Engineer: The target is an XRE family transcriptional regulator from Synechococcus elongatus.

Target sequence: MSKLFAATAAERASRLATLLQEFRFQVHKPLFESAGLAAPPLSKRQLSQLLGVSPTLIVKYENAEIDPLDIRWGLMNRIAEVLGLSLDELNGVFSGQQDSSALLERSQKKSNRRSS

Starting minibinder: MSKVFERLKRRMERDFARVKTLEEFLEAARKYKKKFEADPESTPEDFRAFLEFLGEELDELQDRLQ

The two are predicted to dock like this:
């Protein structure tokens, strides 16, 4: 049995909430930390625009109201794309096997290289 | 509970509405960061609310700079 299903709905929802909050708080770090400031988060409005959802849904995600297993496949793929994570990495976070903070820091370093 | 944040919120809204550049934004952010750090009643919750506020204001500044 997958460790993803061994976690409760509440545990998975809490980990999604933490993942999204951590993502929002990392986006501006390169700019603001070089200026000696704590970085403001990406706004919930901007995250909702990136995901193509309402700001109300972002609030629900960050309040741990939604089990990620109930998120439709299309939206889960969009979340993975925006966060720069694979679906396997997302499942690792929801199962508690992966640390969301470490994964996001690694993903952010890839984004900052500006390869495209 | 975000008691210090709520006390400062309207003043911050006024000050950040007048910001026209990223440099002015950073200056205003530093000003209020010091106020939260100096207030003995300030909690981690107040500072987190402040950071969320800054995120909303940076979003609005970017819209204005369009």
């Amino acid at each position: 049995m997958s460790k993803l299903f061994a976690a409760t709905a509440a545990e998975r929802a809490s980990r999604l909430a933490t993942l999204l909050q951590e993502f929002r708080f990392q986006v501006h770090k390169p700019l603001f930390e070089s200026a000696g400031l704590a970085a403001p988060p990406l706004s919930k409005r901007q995250l909702s625009q990136l995901l193509g959802v309402s700001p109300t849904l972002i609030v629900k995600y960050e309040n741990a109201e939604i089990d990620p297993l109930d998120i439709r496949w299309g939206l889960m793929n969009r979340i993975a794309e925006v966060l720069g994570l694979s679906l396997d990495e997302l499942n690792g976070v929801f199962s508690g096997q992966q640390d969301s903070s470490a994964l996001l820091e690694r993903s952010q370093k890839k984004s900052n290289r500006r390869s495209s | 509970m975000s008691k210090v944040f709520e006390r400062l919120k309207r003043r911050m809204e006024r000050d950040f509405a007048r910001v026209k550049t990223l440099e002015e934004f950073l200056e205003a952010a530093r000003k209020y960061k010091k106020k939260f750090e100096a207030d003995p009643e300030s909690t981690p919750e107040d500072f987190r609310a402040f950071l969320e506020f800054l995120g909303e204001e940076l979003d609005e500044l970017q819209d204005r700079l369009q």

Analyst: All structures and binding outcomes here are computed predictions, not measurements.

Engineer: Binder L26 rests on target F32 and L37, and binder L58 on target H28 and F32. What happens to binding with L26Q+L58Y?

Analyst: Predicted binding stays about level, so the start remains the incumbent. Y58 adds target P40, as does binder F25, but Q26 loses target F32, and binder R30 loses its hydrogen bond to the target's A35 backbone. Gains and losses may cancel.

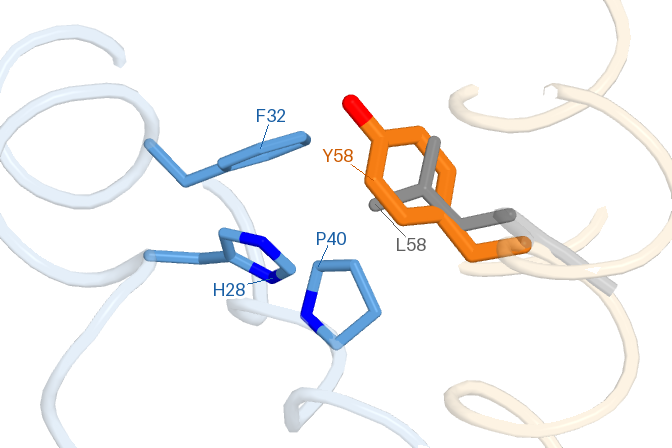
L58Y beside target H28, F32 and P40, with the old side chain gray, the new one orange and target residues blue. In every panel, a dashed line is a polar contact in that particular model; the text goes by what most predictions agree on, which may be fewer bonds.

Engineer: Binder F25, like L58, lies against target F32. Does F25K+L58Y retain, exceed or fall short of the incumbent's binding?

Analyst: It is predicted to fall short, with no reliable placement. Y58 is tolerated in the previous design, so I suspect the charged lysine beside a hydrophobic ring.

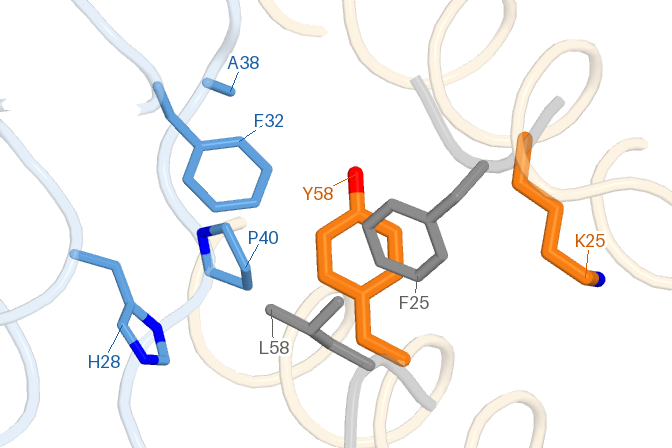
F25K+L58Y with target H28, F32, A38 and P40.

Engineer: Binder L22 grazes target L31 and F32, while binder L51 meets the target's F25. Does L22F+L51I gain or lose affinity?

Analyst: It loses predicted affinity, and its docking is uncertain. Both side chains stay hydrophobic, so shape may be the trouble at either position.

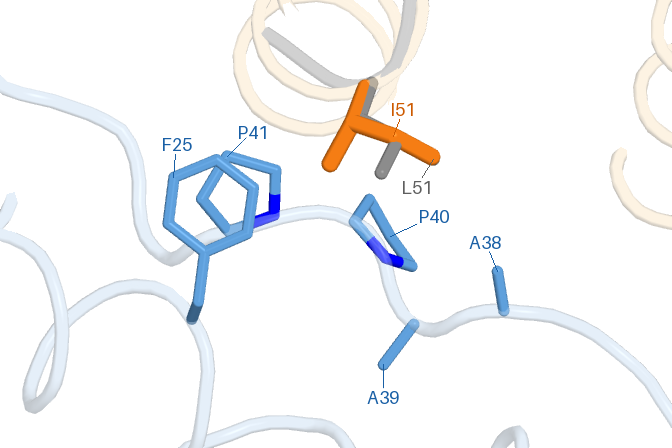
L51I laid onto the earlier design's pose, with target F25, A38, A39, P40 and P41.

Engineer: L22Y+D63W changes that same leucine and an aspartate salt-bridged to target R45. Stronger or weaker?

Analyst: Neither; predicted binding is about equal, and the incumbent stays. Y22 has no stable contact, W63 only brushes target R45, and binder R30 loses its backbone bond. The salt bridge from D63 seems dispensable.

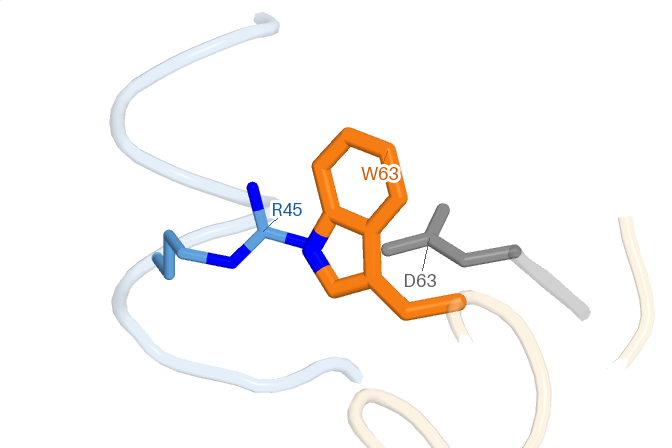
D63W beside target R45.

Engineer: How does L26F+L58F, replacing the two leucines that share target F32, change affinity?

Analyst: It raises predicted affinity and becomes the incumbent. F26 keeps target F32 and L37 and adds L31 and A35; F58 keeps target H28 and F32 and adds L31. The larger rings probably cover this hydrophobic patch better, though neither can be credited alone. Meanwhile, binder R48 loses its hydrogen bond to target Q21, and binder L51 leaves target F25.

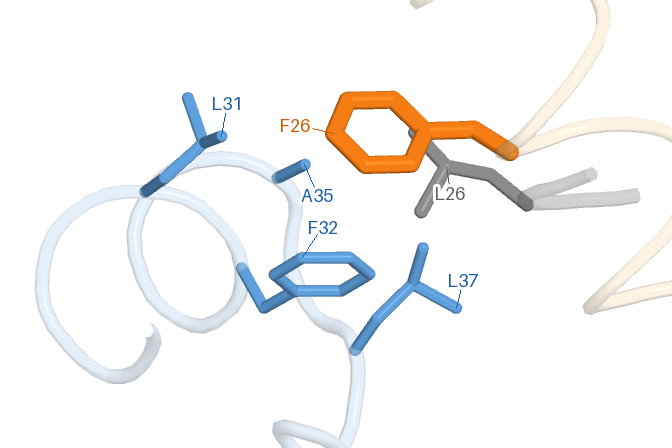
L26F with target L31, F32, A35 and L37.

Engineer: Binder R30 now leans on target L37, and binder E52 forms a salt bridge with target R24. What happens with R30V+E52I?

Analyst: Predicted binding deteriorates sharply, with no convincing bound arrangement. Isoleucine cannot pair with arginine's charge, and valine has little reach, so both may contribute.

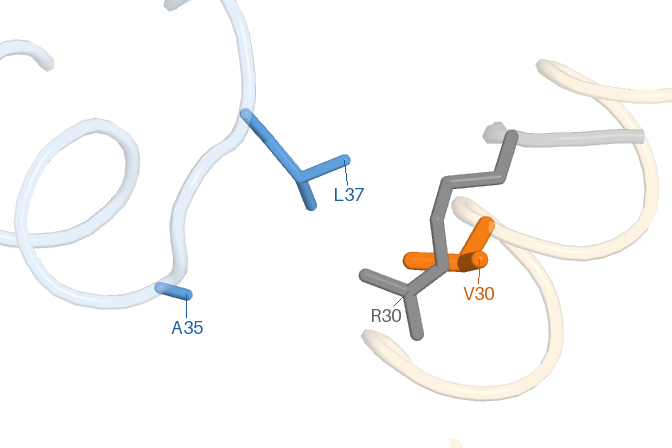
R30V with target A35 and L37.

Engineer: Neither binder V19, in a loop, nor D63 steadily touches the target in this incumbent. Does V19A+D63T match, exceed or fall short of it?

Analyst: It exceeds it in predicted binding, and both changes carry forward. Neither new residue holds a contact, but binder A29 now meets target L37, and binder D59 gains a hydrogen bond to target Q46. The effect may be indirect; the contacts don't reveal which change matters.

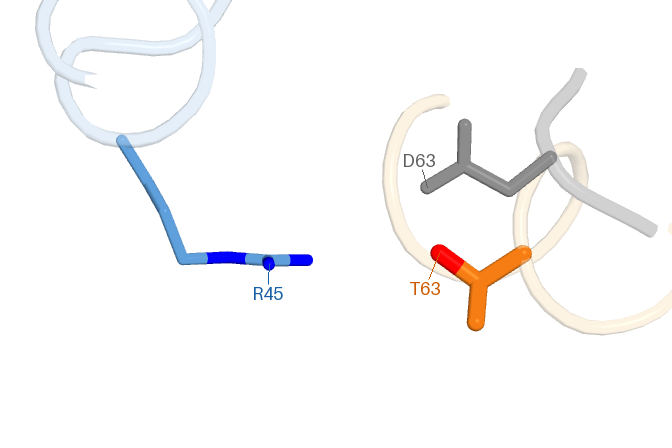
D63T beside target R45.

Engineer: Binder L22 now sits against target L31, and binder F58 against target H28, L31 and F32. Is affinity gained or lost with L22F+F58M?

Analyst: Much is lost in the prediction, and no dependable pose emerges. Flexible methionine may replace the flat ring poorly, but L22F also appears in an earlier losing design and could share the blame.

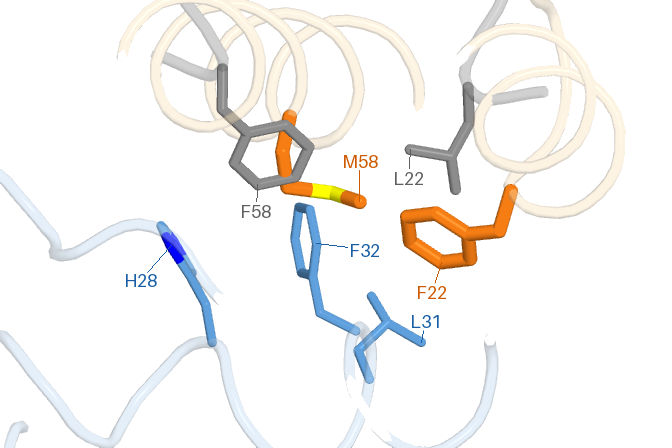
L22F+F58M with target H28, L31 and F32.

Engineer: F25Y+F58Y adds a hydroxyl to two binder rings that contact target F32. Stronger or weaker?

Analyst: Far weaker, as modelled, with no clear docking. Burying a hydroxyl without a partner may be costly. Still, Y58 is tolerated in the first design, so the cause could be Y25 or the changed surroundings.

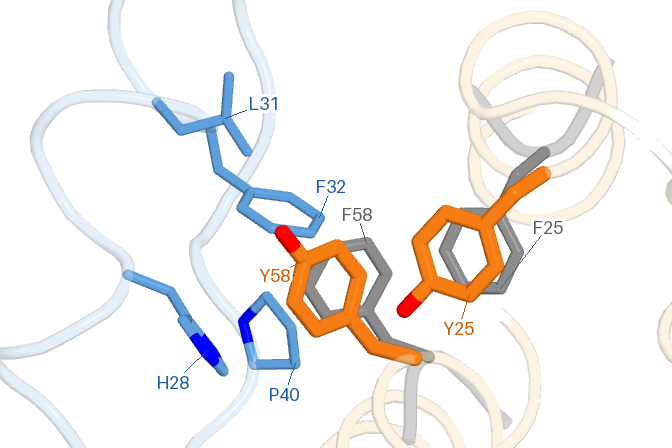
F25Y+F58Y with target H28, L31, F32 and P40.

Engineer: How does E52I alone, replacing the partner of target R24, change affinity?

Analyst: It lowers predicted affinity. I52 finds no lasting contact, and binder D59 loses its hydrogen bond to target S43. The charge pair probably matters, and the steeper fall with R30V+E52I suggests that R30V has its own cost, although the backgrounds differ.

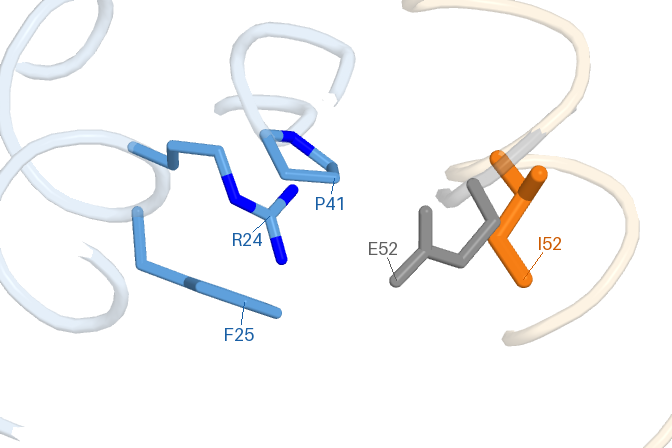
E52I with target R24, F25 and P41.

Engineer: Binder L51 skims the target loop from A38 to P41, and binder E56 brushes target S43 and K44. What happens with L51Y+E56K?

Analyst: Binding is expected to deteriorate. Y51 meets target A38, K56 has no steady partner, and the binder shifts. Its E52 and D59 lose salt bridges to target R24 and R45, and its L54 leaves target P40. Tyrosine's bulk or lysine's charge near target K44 could be responsible.

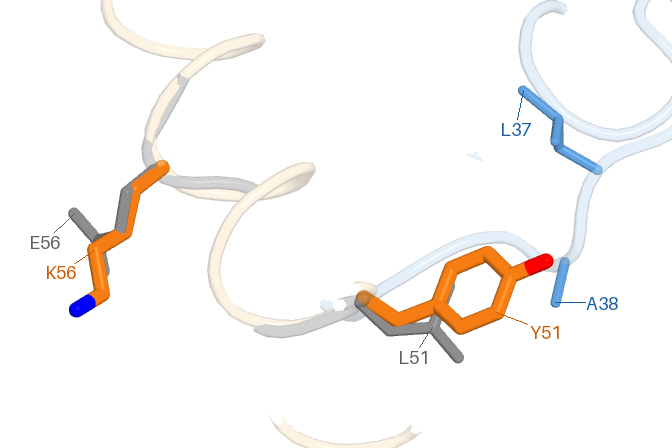
L51Y+E56K with target L37 and A38, the old binder laid onto the new pose.

Engineer: Binder R30 touches target L37 and hydrogen-bonds to the A35 backbone, while binder Q62 bonds to target Q46. Does R30F+Q62V retain, exceed or fall short of the incumbent's binding?

Analyst: It falls far short in the prediction, without a trustworthy pose. Neither new side chain can form those hydrogen bonds, which may explain it.

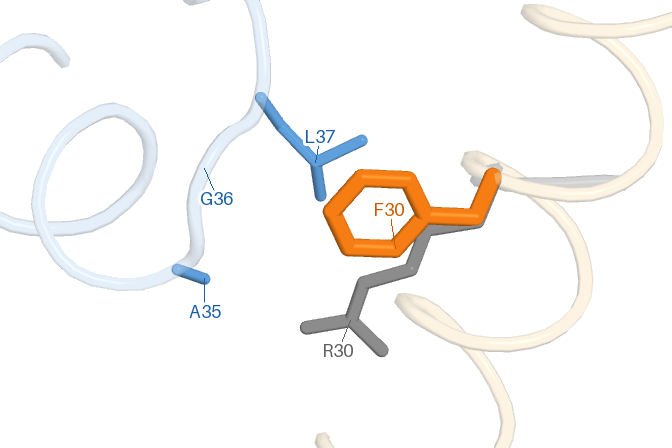
R30F laid onto the earlier design's pose, with target A35, G36 and L37.

Engineer: F58L+T63D restores two starting residues, replacing the ring on target H28, L31 and F32 and a threonine without steady contacts. Gain or loss?

Analyst: A large loss of predicted affinity, with the binder's placement unresolved. Leucine probably fills the patch less fully, but this undoes part of two improvements, so the aspartate may count too.

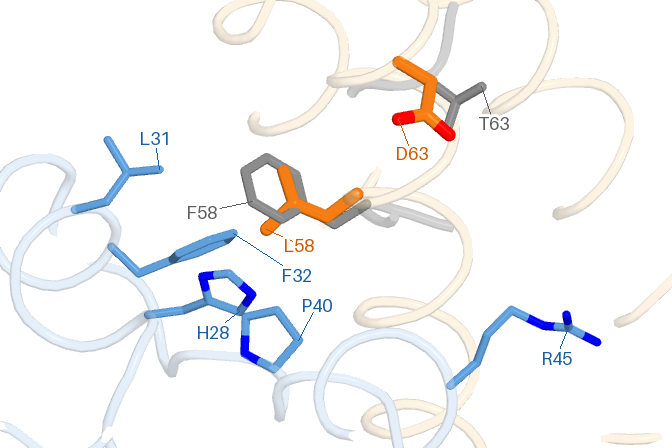
F58L+T63D with target H28, L31, F32, P40 and R45.

Engineer: L51E+F58D replaces that same ring and the leucine skimming the target loop. Stronger or weaker?

Analyst: Much weaker by prediction, and no credible complex forms. Carboxylates probably pay heavily for shedding water against these largely nonpolar surfaces.

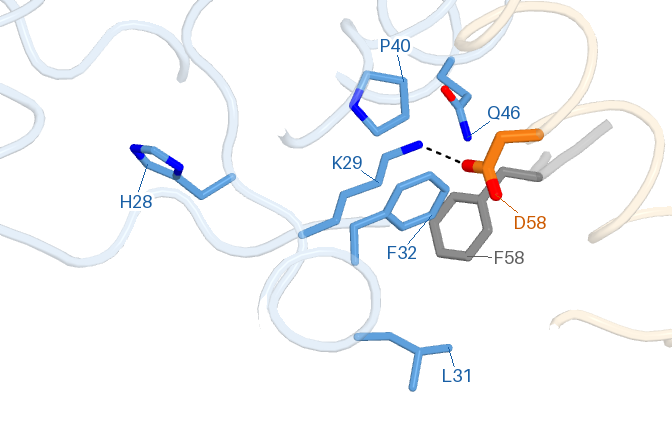
F58D with target H28, K29, L31, F32, P40 and Q46.

Engineer: R30M+L51K replaces the arginine on target A35 and L37, along with that leucine by the loop. How does affinity change?

Analyst: Computed affinity drops steeply. M30 keeps target L37 but not the backbone bond, and K51 lies along target A38, A39 and P40. Binder K33 gains target L37, and binder L54 trades target P40 for F32. However, binder E52 and Q62 lose their links to target R24 and Q46. The added packing apparently cannot replace the polar interactions.

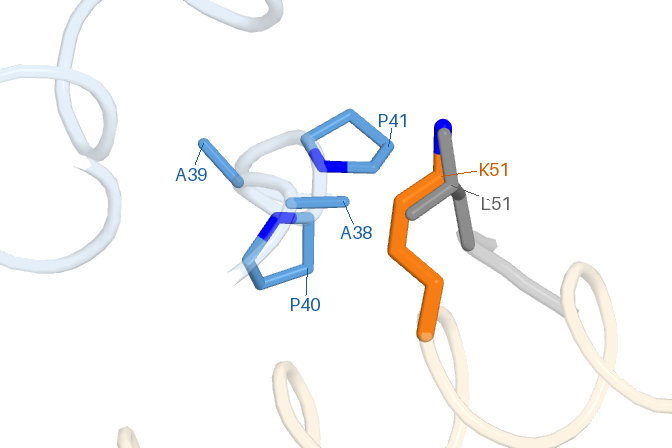
L51K with target A38, A39, P40 and P41.

Engineer: Binder K33 only just reaches target L37. What happens to binding with K33Q?

Analyst: Predicted binding improves, making this the incumbent. Q33 settles against target L37 and hydrogen-bonds to the A38 backbone, although binder D59 loses its bond to target Q46. A neutral amide, able to donate and accept hydrogen bonds, likely suits the loop's exposed backbone.

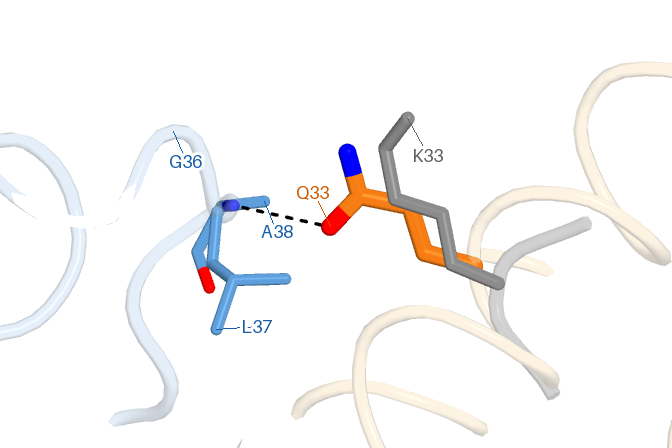
K33Q with target G36, L37 and A38.

Engineer: Which design is best overall?

Analyst: The one carrying V19A+L26F+K33Q+L58F+D63T. It is predicted to bind far better than the start, with a confidently modelled interface.

Final sequence: MSKVFERLKRRMERDFARAKTLEEFFEAARKYQKKFEADPESTPEDFRAFLEFLGEEFDELQTRLQ

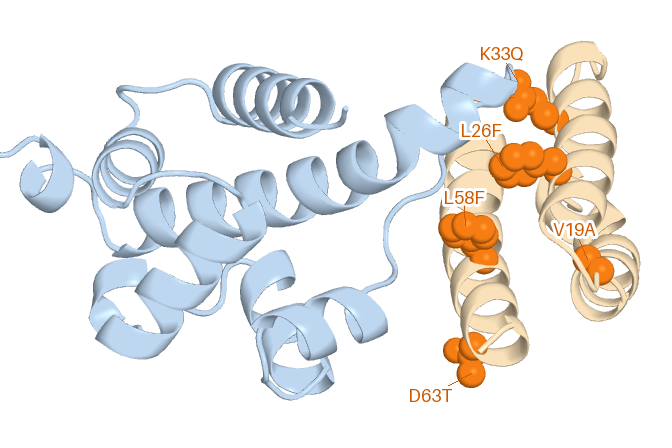
The whole final complex, with the target pale blue, the binder pale orange and side chains that differ from the start as orange spheres.

Engineer: What does this target want from a binder?

Analyst: The predictions favor a hydrophobic center, with phenylalanines at binder positions 25, 26 and 58 together covering target H28, L31, F32, A35 and L37. Nonpolar binder residues A29, F47, L51 and L54 extend that cover over target L37, A38, F25 and P40.

Around it, they favor matched polar partners. Binder R30 and Q33 hydrogen-bond to the target backbone at A35 and A38. Acidic binder E52 and D59 pair with target R24 and R45, while binder D59 and Q62 hydrogen-bond to target S43 and Q46. Binder A19 and T63 help as a pair without steady contacts.

They disfavor replacing the binder's acid at 52 with isoleucine. Judging only from paired changes, they also argue against charges at 25, 51 or 58, nonaromatic replacements for F58, tyrosines at both 25 and 58, phenylalanine at 22, and hydrophobic replacements for R30 or Q62.